# Shaping a nanobody against a helix-turn-helix domain

The surface this nanobody covers spans helices, strands and a loop of the TFIIEalpha/SarR/Rpc3 HTH domain-containing protein from an Actinomycetes bacterium. It is rich in arginine, with aromatic and small nonpolar residues in between.

Target sequence: MDLSILALLEEHGSLAYEQIAAQLNRPPDLVRNALVDLRNRGFVDVLRVGELEGNRTRAAAYWRLTDAGRAELAQRRST

Starting nanobody: QVKLQESGGGLVQPGGSLRLSCASSVPVSSFLEMGWYRQAPGKQRELVAGINSGGGTKYADSVKGRFTISRDDAKNTVFLQMNSLTTEDTAVYYCNAERLDGSFLDDYWGQGTQVTVSS

Predicted structure:
Amino acid sequence: MDLSILALLEEHGSLAYEQIAAQLNRPPDLVRNALVDLRNRGFVDVLRVGELEGNRTRAAAYWRLTDAGRAELAQRRST
Amino acid sequence: QVKLQESGGGLVQPGGSLRLSCASSVPVSSFLEMGWYRQAPGKQRELVAGINSGGGTKYADSVKGRFTISRDDAKNTVFLQMNSLTTEDTAVYYCNAERLDGSFLDDYWGQGTQVTVSS
């Protein structure tokens, strides 16, 4: 599933996790957990789109590739 | 209602050490990432150290090799061990936590703890 997520983000730029799940026809919870793992490994990050709400900052989360994520995708496709 | 409370700041001589703690009112395992930022007077707040939910860490170049971030899930606490302190480390240190809530990313901040490095 990791390779499919990376490829989808390369194609679309950034997506919400629900959009990724719909495109891959995979359970949203599994996709969200995979995105968290990919972020922990440095292959994706989160764009923040939104406004401050009260005593916290809340933003809509859109996922995108990092430079490391692009390199990982390119490497996996070449091997 | 997430609450973050910093402690462990104070006055220390150059070359000394301090250990900062950030206690969370919710499990620290529920955060996508936790970290420490600092702000000196007249300067912008800057990242010092971060630790993600997988245990991966990151550091500002100015503190690499001197500072260590860690977390203790049983105590719901994140620590910053600060060694070899210099006057350039004088700042208010803030705890920050990110939590993913469905399709939203939330940031929470503590009130800060003062660190002063002075002869």

Every structure and effect described here comes from computational prediction, not measurement. Each trial alters the baseline, meaning the best design so far, and its mutations carry forward only if it improves on that design. Target residues are labelled as such, all others are the nanobody's, and numbering runs sequentially along each chain.

## Phe104Tyr + Asp107Tyr

In CDR3, Phe104 rests against target Arg58, while Asp107 forms a salt bridge with target Arg48 and a backbone hydrogen bond with target Thr57. With tyrosine at both positions, is the nanobody predicted to bind more or less avidly than the starting design?

More avidly, and this becomes the baseline. Tyr104 stays on target Arg58. Tyr107 keeps the backbone bond and trades the salt bridge for packing, while Asn52 loses a hydrogen bond to target Asn40. Aromatic rings can lie favorably against arginine, which may help, but neither mutation is tested alone.

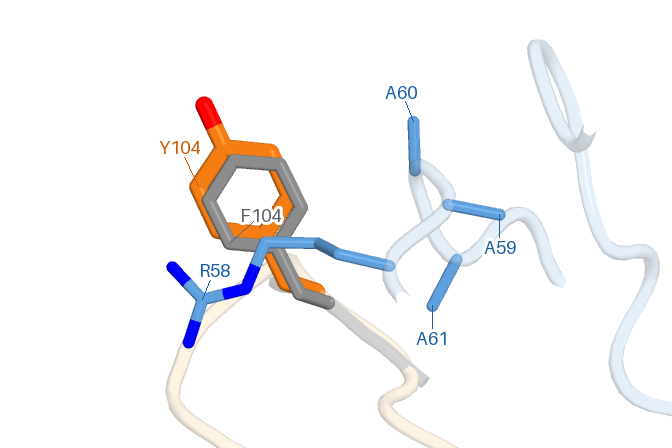
Phe104Tyr beside target Arg58, Ala59 and Ala60, with the old side chain gray, the new one orange and target residues blue. Only one of the repeated predictions is pictured each time, with dashes for its possible hydrogen bonds; the description keeps to bonds found in a majority of the models.

## Asp101Glu + Leu105Lys + Tyr107Leu

Asp101 pairs with target Arg58. Leu105 touches target Val46 and Arg48 and bonds to the backbone of target Ala59, while Tyr107 lies against target Arg48. Do glutamate, lysine and leucine here enhance or reduce predicted affinity?

They reduce it greatly, and no reliable binding arrangement emerges. Repulsion between Lys105 and target Arg48 is one possible cause, though there are no contacts to confirm it.

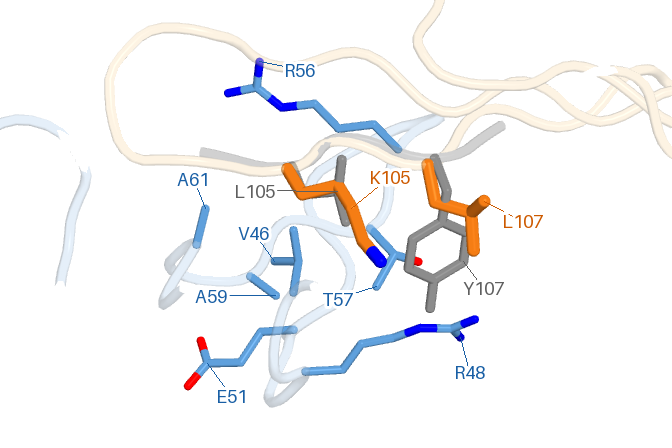
Leu105Lys and Tyr107Leu with target Val46, Arg48 and Thr57.

## Glu33Tyr + Asn52Leu + Leu100Trp

Glu33 in CDR1 pairs with target Arg39, Asn52 in CDR2 touches target Asn40, and Leu100 in CDR3 meets target Arg32 and Trp63. Would tyrosine, leucine and tryptophan tighten or loosen the modelled grip?

Loosen it considerably. Trp100 additionally reaches target Tyr17 and Val36, and Leu52 meets target Arg39, but Tyr33 only grazes that arginine. The extra packing apparently cannot offset the lost salt bridge, or the added bulk is itself costly.

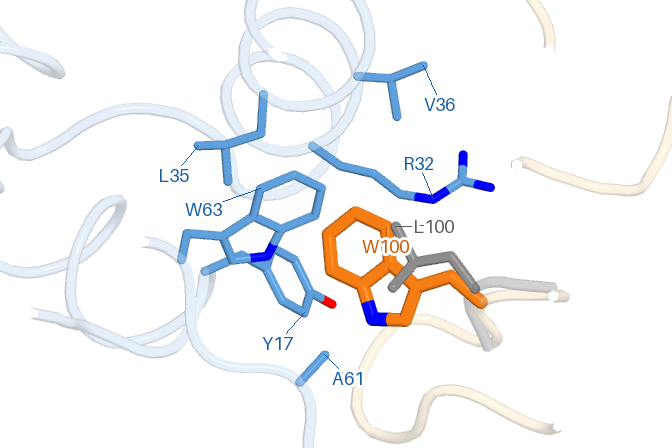
Leu100Trp among target Tyr17, Arg32, Val36 and Trp63.

## Leu32Phe + Glu33Asp + Ser103Gly

Leu32 in CDR1 touches target Val36 and Arg39, and Glu33 pairs with that arginine. Ser103 contacts target Tyr17 and Glu18 and shares a backbone bond with target Ala61. With phenylalanine, aspartate and glycine, is predicted binding tightened or loosened?

Tightened, and all three mutations carry forward. Phe32 extends to target Val46 and Trp63, Asp33 bridges target Arg39 and Arg48, and Gly103 keeps just the backbone bond. Fuller coverage of the nonpolar patch and a better placed acid may outweigh the losses, which include the Glu98 bridge to target Arg39.

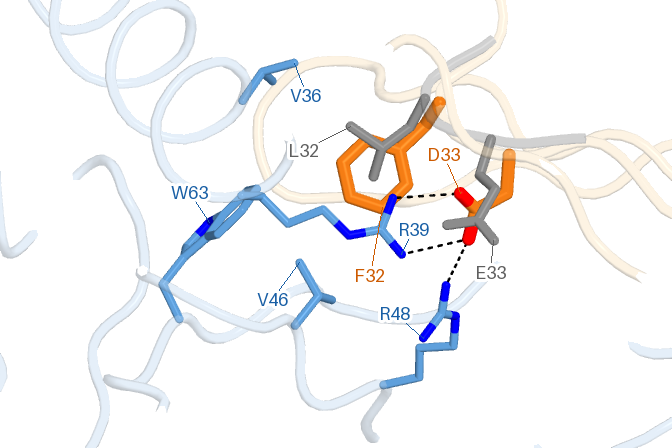
Leu32Phe and Glu33Asp with target Val36, Arg39, Val46, Arg48 and Trp63.

## Phe32Leu + Asp33Arg

Phe32 now covers target Val36, Arg39, Val46 and Trp63, and Asp33 pairs with target Arg39 and Arg48. Does a variant with leucine and arginine gain or lose computed affinity?

It loses a great deal. Leu32 retains only target Val36, Arg33 puts positive charge beside target Arg39, and Glu98 switches from target Arg48 to that same arginine. Repulsion and reduced packing probably both contribute.

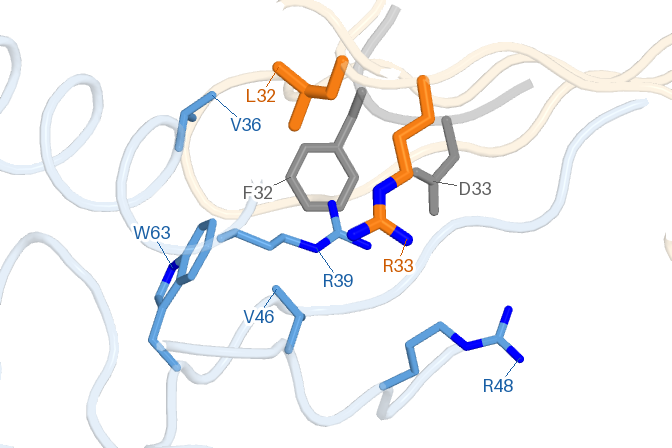
Phe32Leu and Asp33Arg with target Val36, Arg39 and Arg48.

## Arg99Leu + Tyr107Glu

Arg99 makes no lasting contact, whereas Tyr107 now lies along target Arg56 through Ala59, hydrogen bonding to target Arg56 and Thr57. Would leucine and glutamate be expected to make binding weaker or stronger?

Stronger, so both join the baseline. Leu99 also has no steady partner, and Glu107 keeps the packing and backbone bond at target Thr57. The contacts do not explain the gain, though a more negative loop may suit this positive surface.

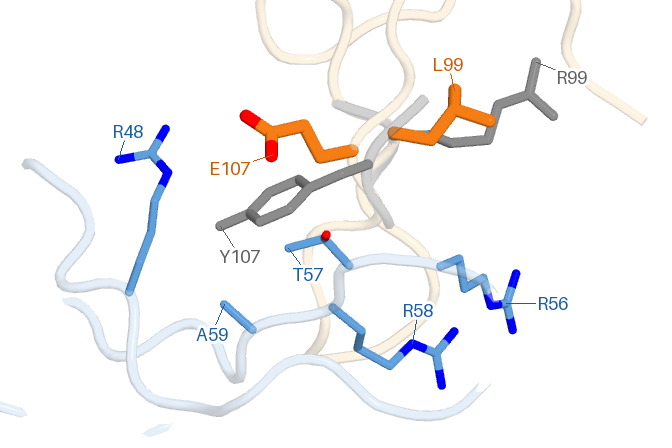
Arg99Leu and Tyr107Glu with target Arg48, Arg56, Thr57 and Arg58.

## Gly54Ser + Gly103Ser

Gly54 in CDR2 brushes target Asn40, and Gly103 bonds to target Ala61 through its backbone. Is the double serine variant predicted to bind more or less avidly than the baseline?

Far less avidly. Ser54 settles against target Asn40 and Ser103 regains target Tyr17 and Glu18, but Phe32 leaves target Val36. Glycine may permit a backbone shape that seats the rest of the interface better.

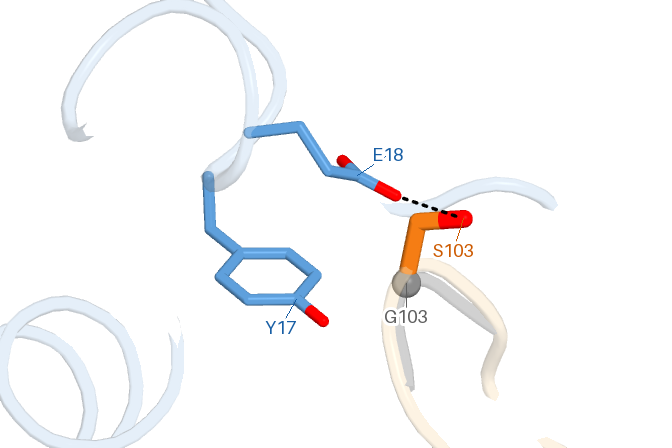
Gly103Ser beside target Tyr17 and Glu18.

## Gly102Ser + Asp106Asn

Gly102 skims target Tyr17 and Arg32, while Asp106 forms salt bridges with target Arg56 and Arg58. Do serine and asparagine enhance predicted affinity, reduce it or leave it unchanged?

They reduce it. Ser102 remains marginal, neutral Asn106 forfeits both bridges, and Asp101 loses its bridge to target Arg58 too. Lost charge pairing is the likeliest explanation.

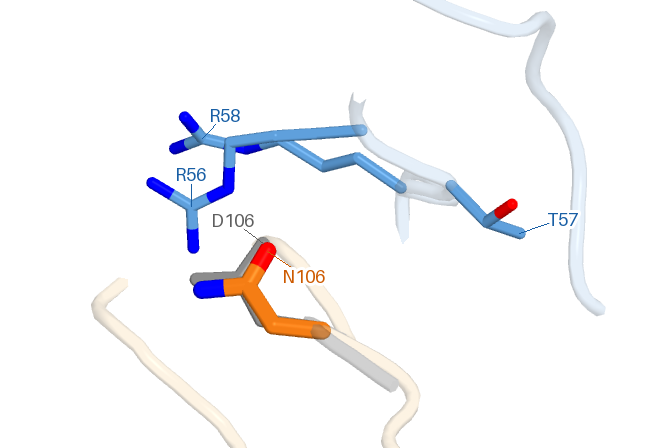
Asp106Asn beside target Arg56, Thr57 and Arg58.

## Glu98Asp + Tyr104Leu + Tyr108Arg

Glu98 pairs with target Arg48, Tyr104 spans target Arg58 through Ala60, and Tyr108 grazes target Arg56. Would aspartate, leucine and arginine tighten or loosen the computed grip?

Loosen it. Asp98 keeps its bridge to target Arg48, but Asp33 loses its own. Leu104 reaches only target Ala60, and Arg108 finds no steady partner. Less coverage of the strand and added positive charge may each cost something.

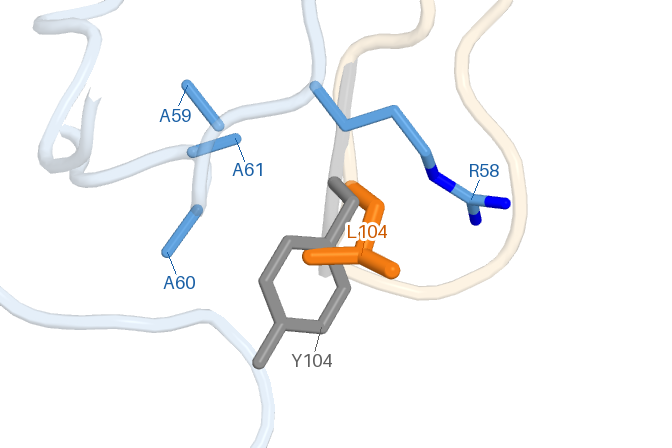
Tyr104Leu beside target Arg58, Ala59 and Ala60.

## Gly54Arg + Leu100Tyr + Gly102Tyr

Leu100 rests on target Arg32, while Gly54 lightly touches target Asn40 and Gly102 skims target Tyr17 and Arg32. With arginine at 54 and two tyrosines, is modelled binding tightened or loosened?

Loosened sharply. Arg54 pairs with target Asp37, Tyr100 adds target Ala61 and Trp63, and Tyr102 makes only glancing contacts. Meanwhile, Asp33 loses target Arg48, suggesting that the larger side chains disturb the existing fit.

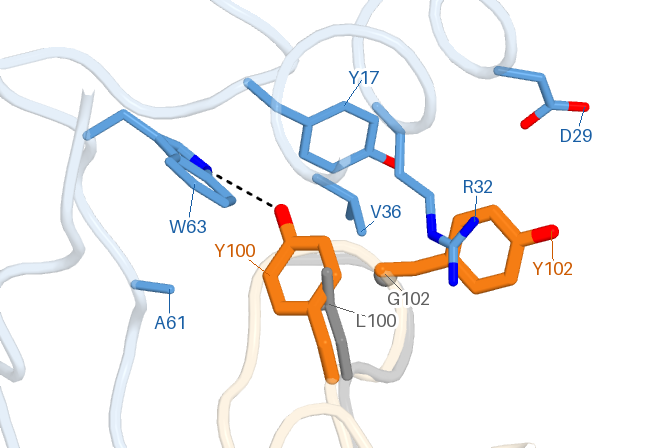
Leu100Tyr and Gly102Tyr with target Tyr17, Arg32, Ala61 and Trp63.

## Leu100Glu + Tyr104Trp

Leu100 leans on target Arg32, and Tyr104 covers target Arg58 through Ala60. Does a variant with glutamate and tryptophan gain or lose predicted affinity?

It loses heavily, although Glu100 forms a salt bridge with target Arg32 and Trp104 extends to target Glu51 and Glu53. Phe32 slips off target Val36. Stripping water from a charge beside the nonpolar patch may be costly, but the contacts leave the cause unsettled.

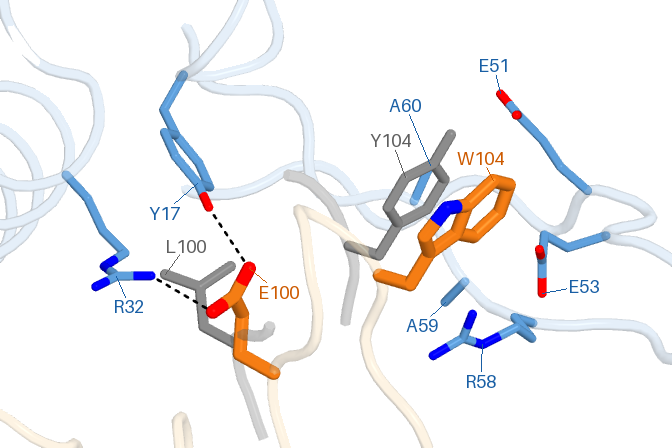
Leu100Glu and Tyr104Trp with target Arg32, Glu51, Glu53 and Arg58.

## Phe32Leu + Asp33Gly + Gly54Ser

Phe32 covers the nonpolar patch, Asp33 bridges target Arg39 and Arg48, and Gly54 brushes target Asn40. Would leucine, glycine and serine make predicted binding weaker or stronger?

Weaker. Leu32 misses target Val46 and Trp63, Gly33 cannot form salt bridges, and Ser54 adds little. Glu98 swaps target Arg48 for target Arg39 and Asn52 regains target Asn40, apparently too little to compensate.

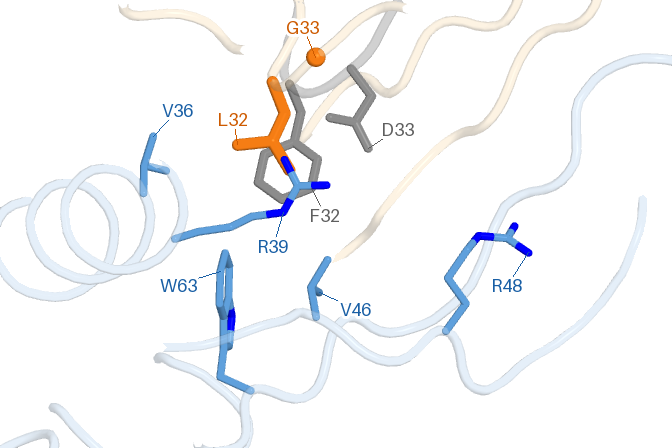
Phe32Leu and Asp33Gly with target Arg39, Val46, Arg48 and Trp63.

## Phe32Leu + Ser53Asn

Phe32 contacts target Val36, Arg39, Val46 and Trp63, and Ser53 in CDR2 hydrogen bonds to target Asn40. With leucine and asparagine, is the nanobody expected to bind more or less avidly?

Less avidly. Leu32 again falls short of target Val46 and Trp63, and Asn53 exchanges the hydrogen bond for contact with target Val36. The unchanged Asp33 loses target Arg48, so the neighboring ring may help position it.

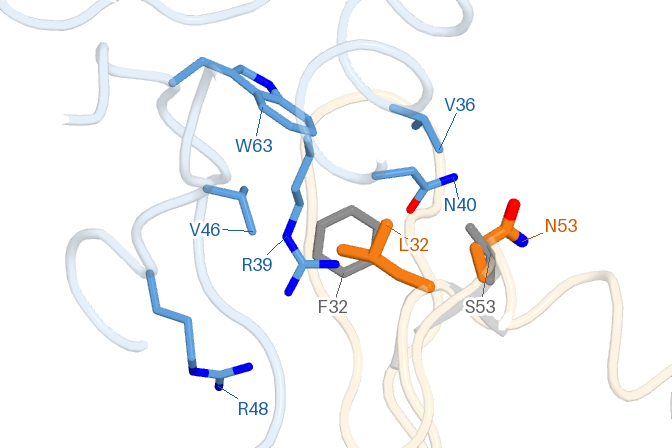
Phe32Leu and Ser53Asn with target Val36, Asn40, Val46 and Trp63.

## Phe32Arg + Asp33Asn

Phe32 sits on the nonpolar patch, next to the bridges from Asp33 to target Arg39 and Arg48. Do arginine and asparagine enhance or reduce computed affinity?

They reduce it severely, and the nanobody cannot be placed with confidence. Adding a positive charge while removing a ring and an acid plausibly mismatches both the patch and its bordering arginines.

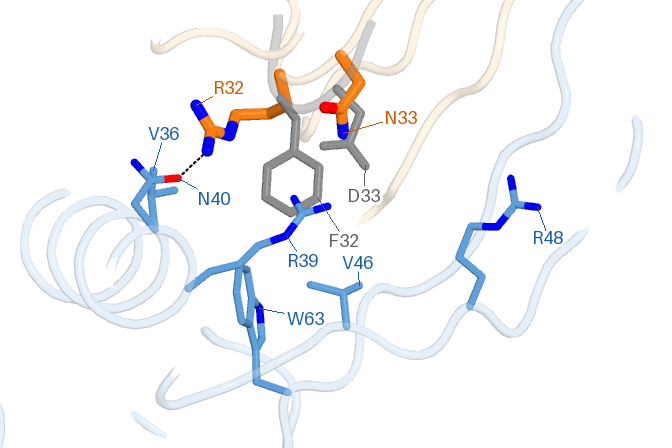
Phe32Arg and Asp33Asn with target Val36, Arg39 and Arg48.

## Asp33Arg + Gly103Ser

Asp33 pairs with target Arg39 and Arg48, and Gly103 makes its backbone bond to target Ala61. Would arginine and serine tighten or loosen the predicted grip?

Loosen it. Arg33 sits near the like charge of target Arg48. Ser103 keeps the backbone bond and touches target Tyr17, while Phe32 loses target Val36. Charge reversal is a likely cause, though serine may share the responsibility.

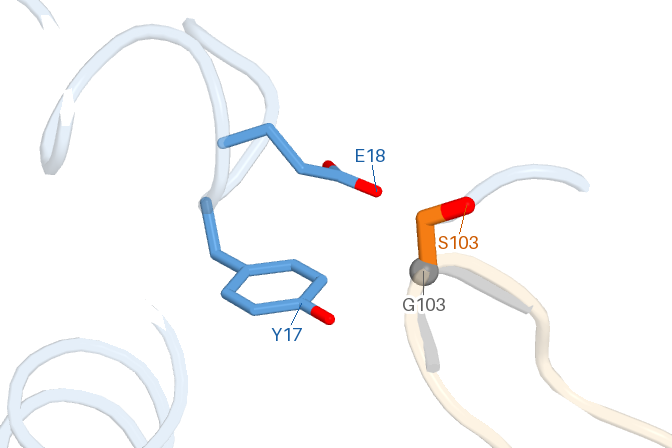
Gly103Ser with target Tyr17 and Glu18.

## Leu100Phe + Leu105Ile

Leu100 touches target Arg32. Leu105 lies against target Arg48 and Ala61, with a backbone bond to target Ala59. With phenylalanine and isoleucine, is computed binding tightened or loosened?

Loosened markedly. Phe100 adds target Ala61 and Trp63, and Ile105 keeps leucine's partners, so the contacts do not account for the drop. The ring's bulk or isoleucine's branch near the backbone might strain the loop.

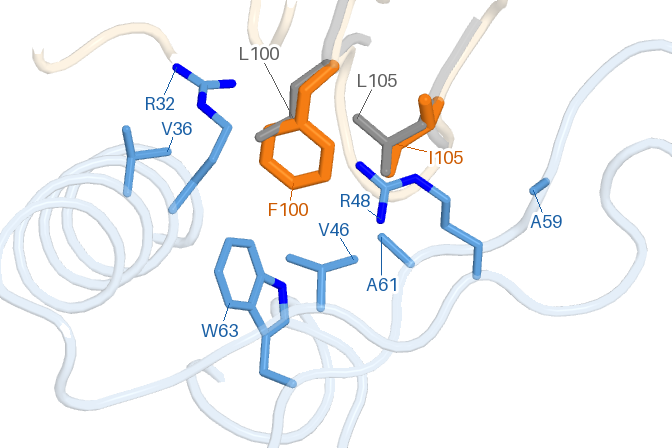
Leu100Phe and Leu105Ile with target Arg32, Arg48, Ala61 and Trp63.

## Phe32His + Gly54Gln + Leu100Phe

Phe32 occupies the nonpolar patch, Gly54 grazes target Asn40, and Leu100 meets target Arg32. Does a variant with histidine, glutamine and phenylalanine gain or lose modelled affinity?

It loses substantially, and the nanobody shifts. His32 hydrogen bonds to target Arg32 and Gln54 to target Asn33, while Phe100 takes over target Val36, Val46 and Trp63. Asp33 loses target Arg48, and Ser53 its bond to target Asn40. The new phenylalanine may displace the more polar histidine from the patch.

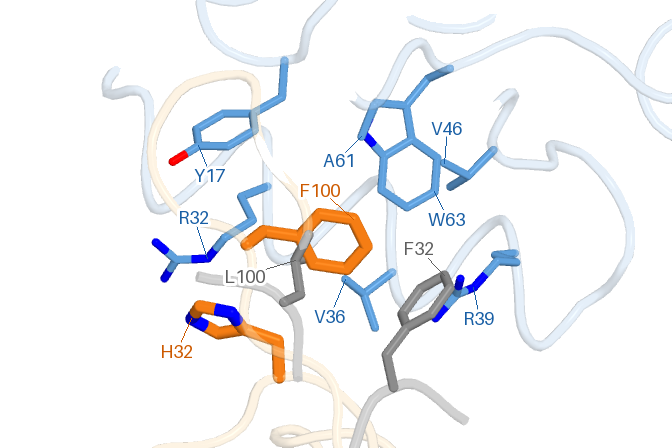
Phe32His and Leu100Phe with target Arg32, Val36, Val46 and Trp63.

## Asp33Trp + Gly103Trp

Asp33 bridges target Arg39 and Arg48, while Gly103 bonds to the backbone of target Ala61. Would two tryptophans make predicted binding weaker or stronger?

Much weaker. Trp33 hardly reaches target Arg39, while Trp103 keeps the backbone bond and meets target Ala16 and Tyr17. Glu98 loses target Arg48, and Tyr104 loses target Ala59 and Ala60. Missing salt bridges and crowding probably combine.

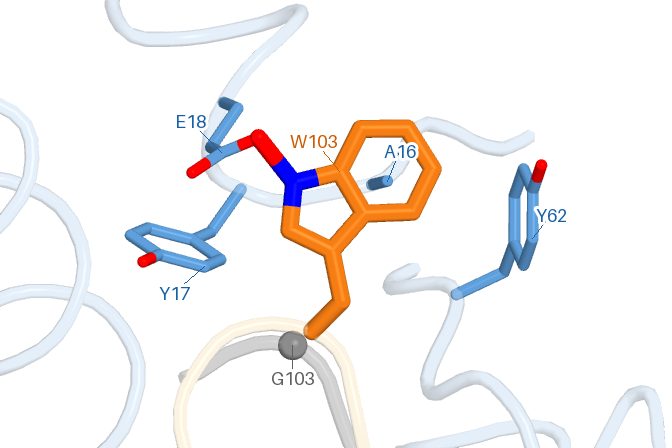
Gly103Trp beside target Ala16, Tyr17 and Glu18.

## What does this target want from a binder?

The best design is the baseline established by Arg99Leu + Tyr107Glu. Relative to the start it carries Leu32Phe + Glu33Asp + Arg99Leu + Ser103Gly + Phe104Tyr + Asp107Glu, and it is predicted to bind far better, with a confidently modelled interface.

Final nanobody: QVKLQESGGGLVQPGGSLRLSCASSVPVSSFFDMGWYRQAPGKQRELVAGINSGGGTKYADSVKGRFTISRDDAKNTVFLQMNSLTTEDTAVYYCNAELLDGGYLDEYWGQGTQVTVSS

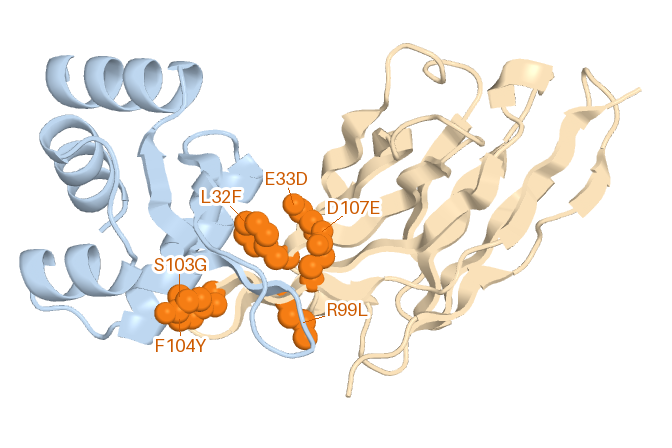
The final complex, with the target pale blue, the nanobody pale orange and side chains that differ from the start as orange spheres.

Because mutations always come in groups, individual preferences are inferences. In CDR1, the predictions favor phenylalanine at 32 over target Val36, Val46 and Trp63, and aspartate at 33 between target Arg39 and Arg48. They also favor acids at 98, 101 and 106 facing target Arg48, Arg58 and Arg56, and a small serine at 53 to hydrogen bond with target Asn40.

In CDR3, the favored design pairs its backbone at 103, 105 and 107 with target Ala61, Ala59 and Thr57. Glycine at 103, tyrosine at 104 and leucines at 100 and 105 support this arrangement. Position 107 keeps its backbone bond with either an acid or tyrosine, and fares best as glutamate alongside Leu99.

The predictions disfavor positive charge near the target's arginines, removal of the paired acids, and extra bulk at 54, 100 or 103, even where a larger side chain makes new contacts.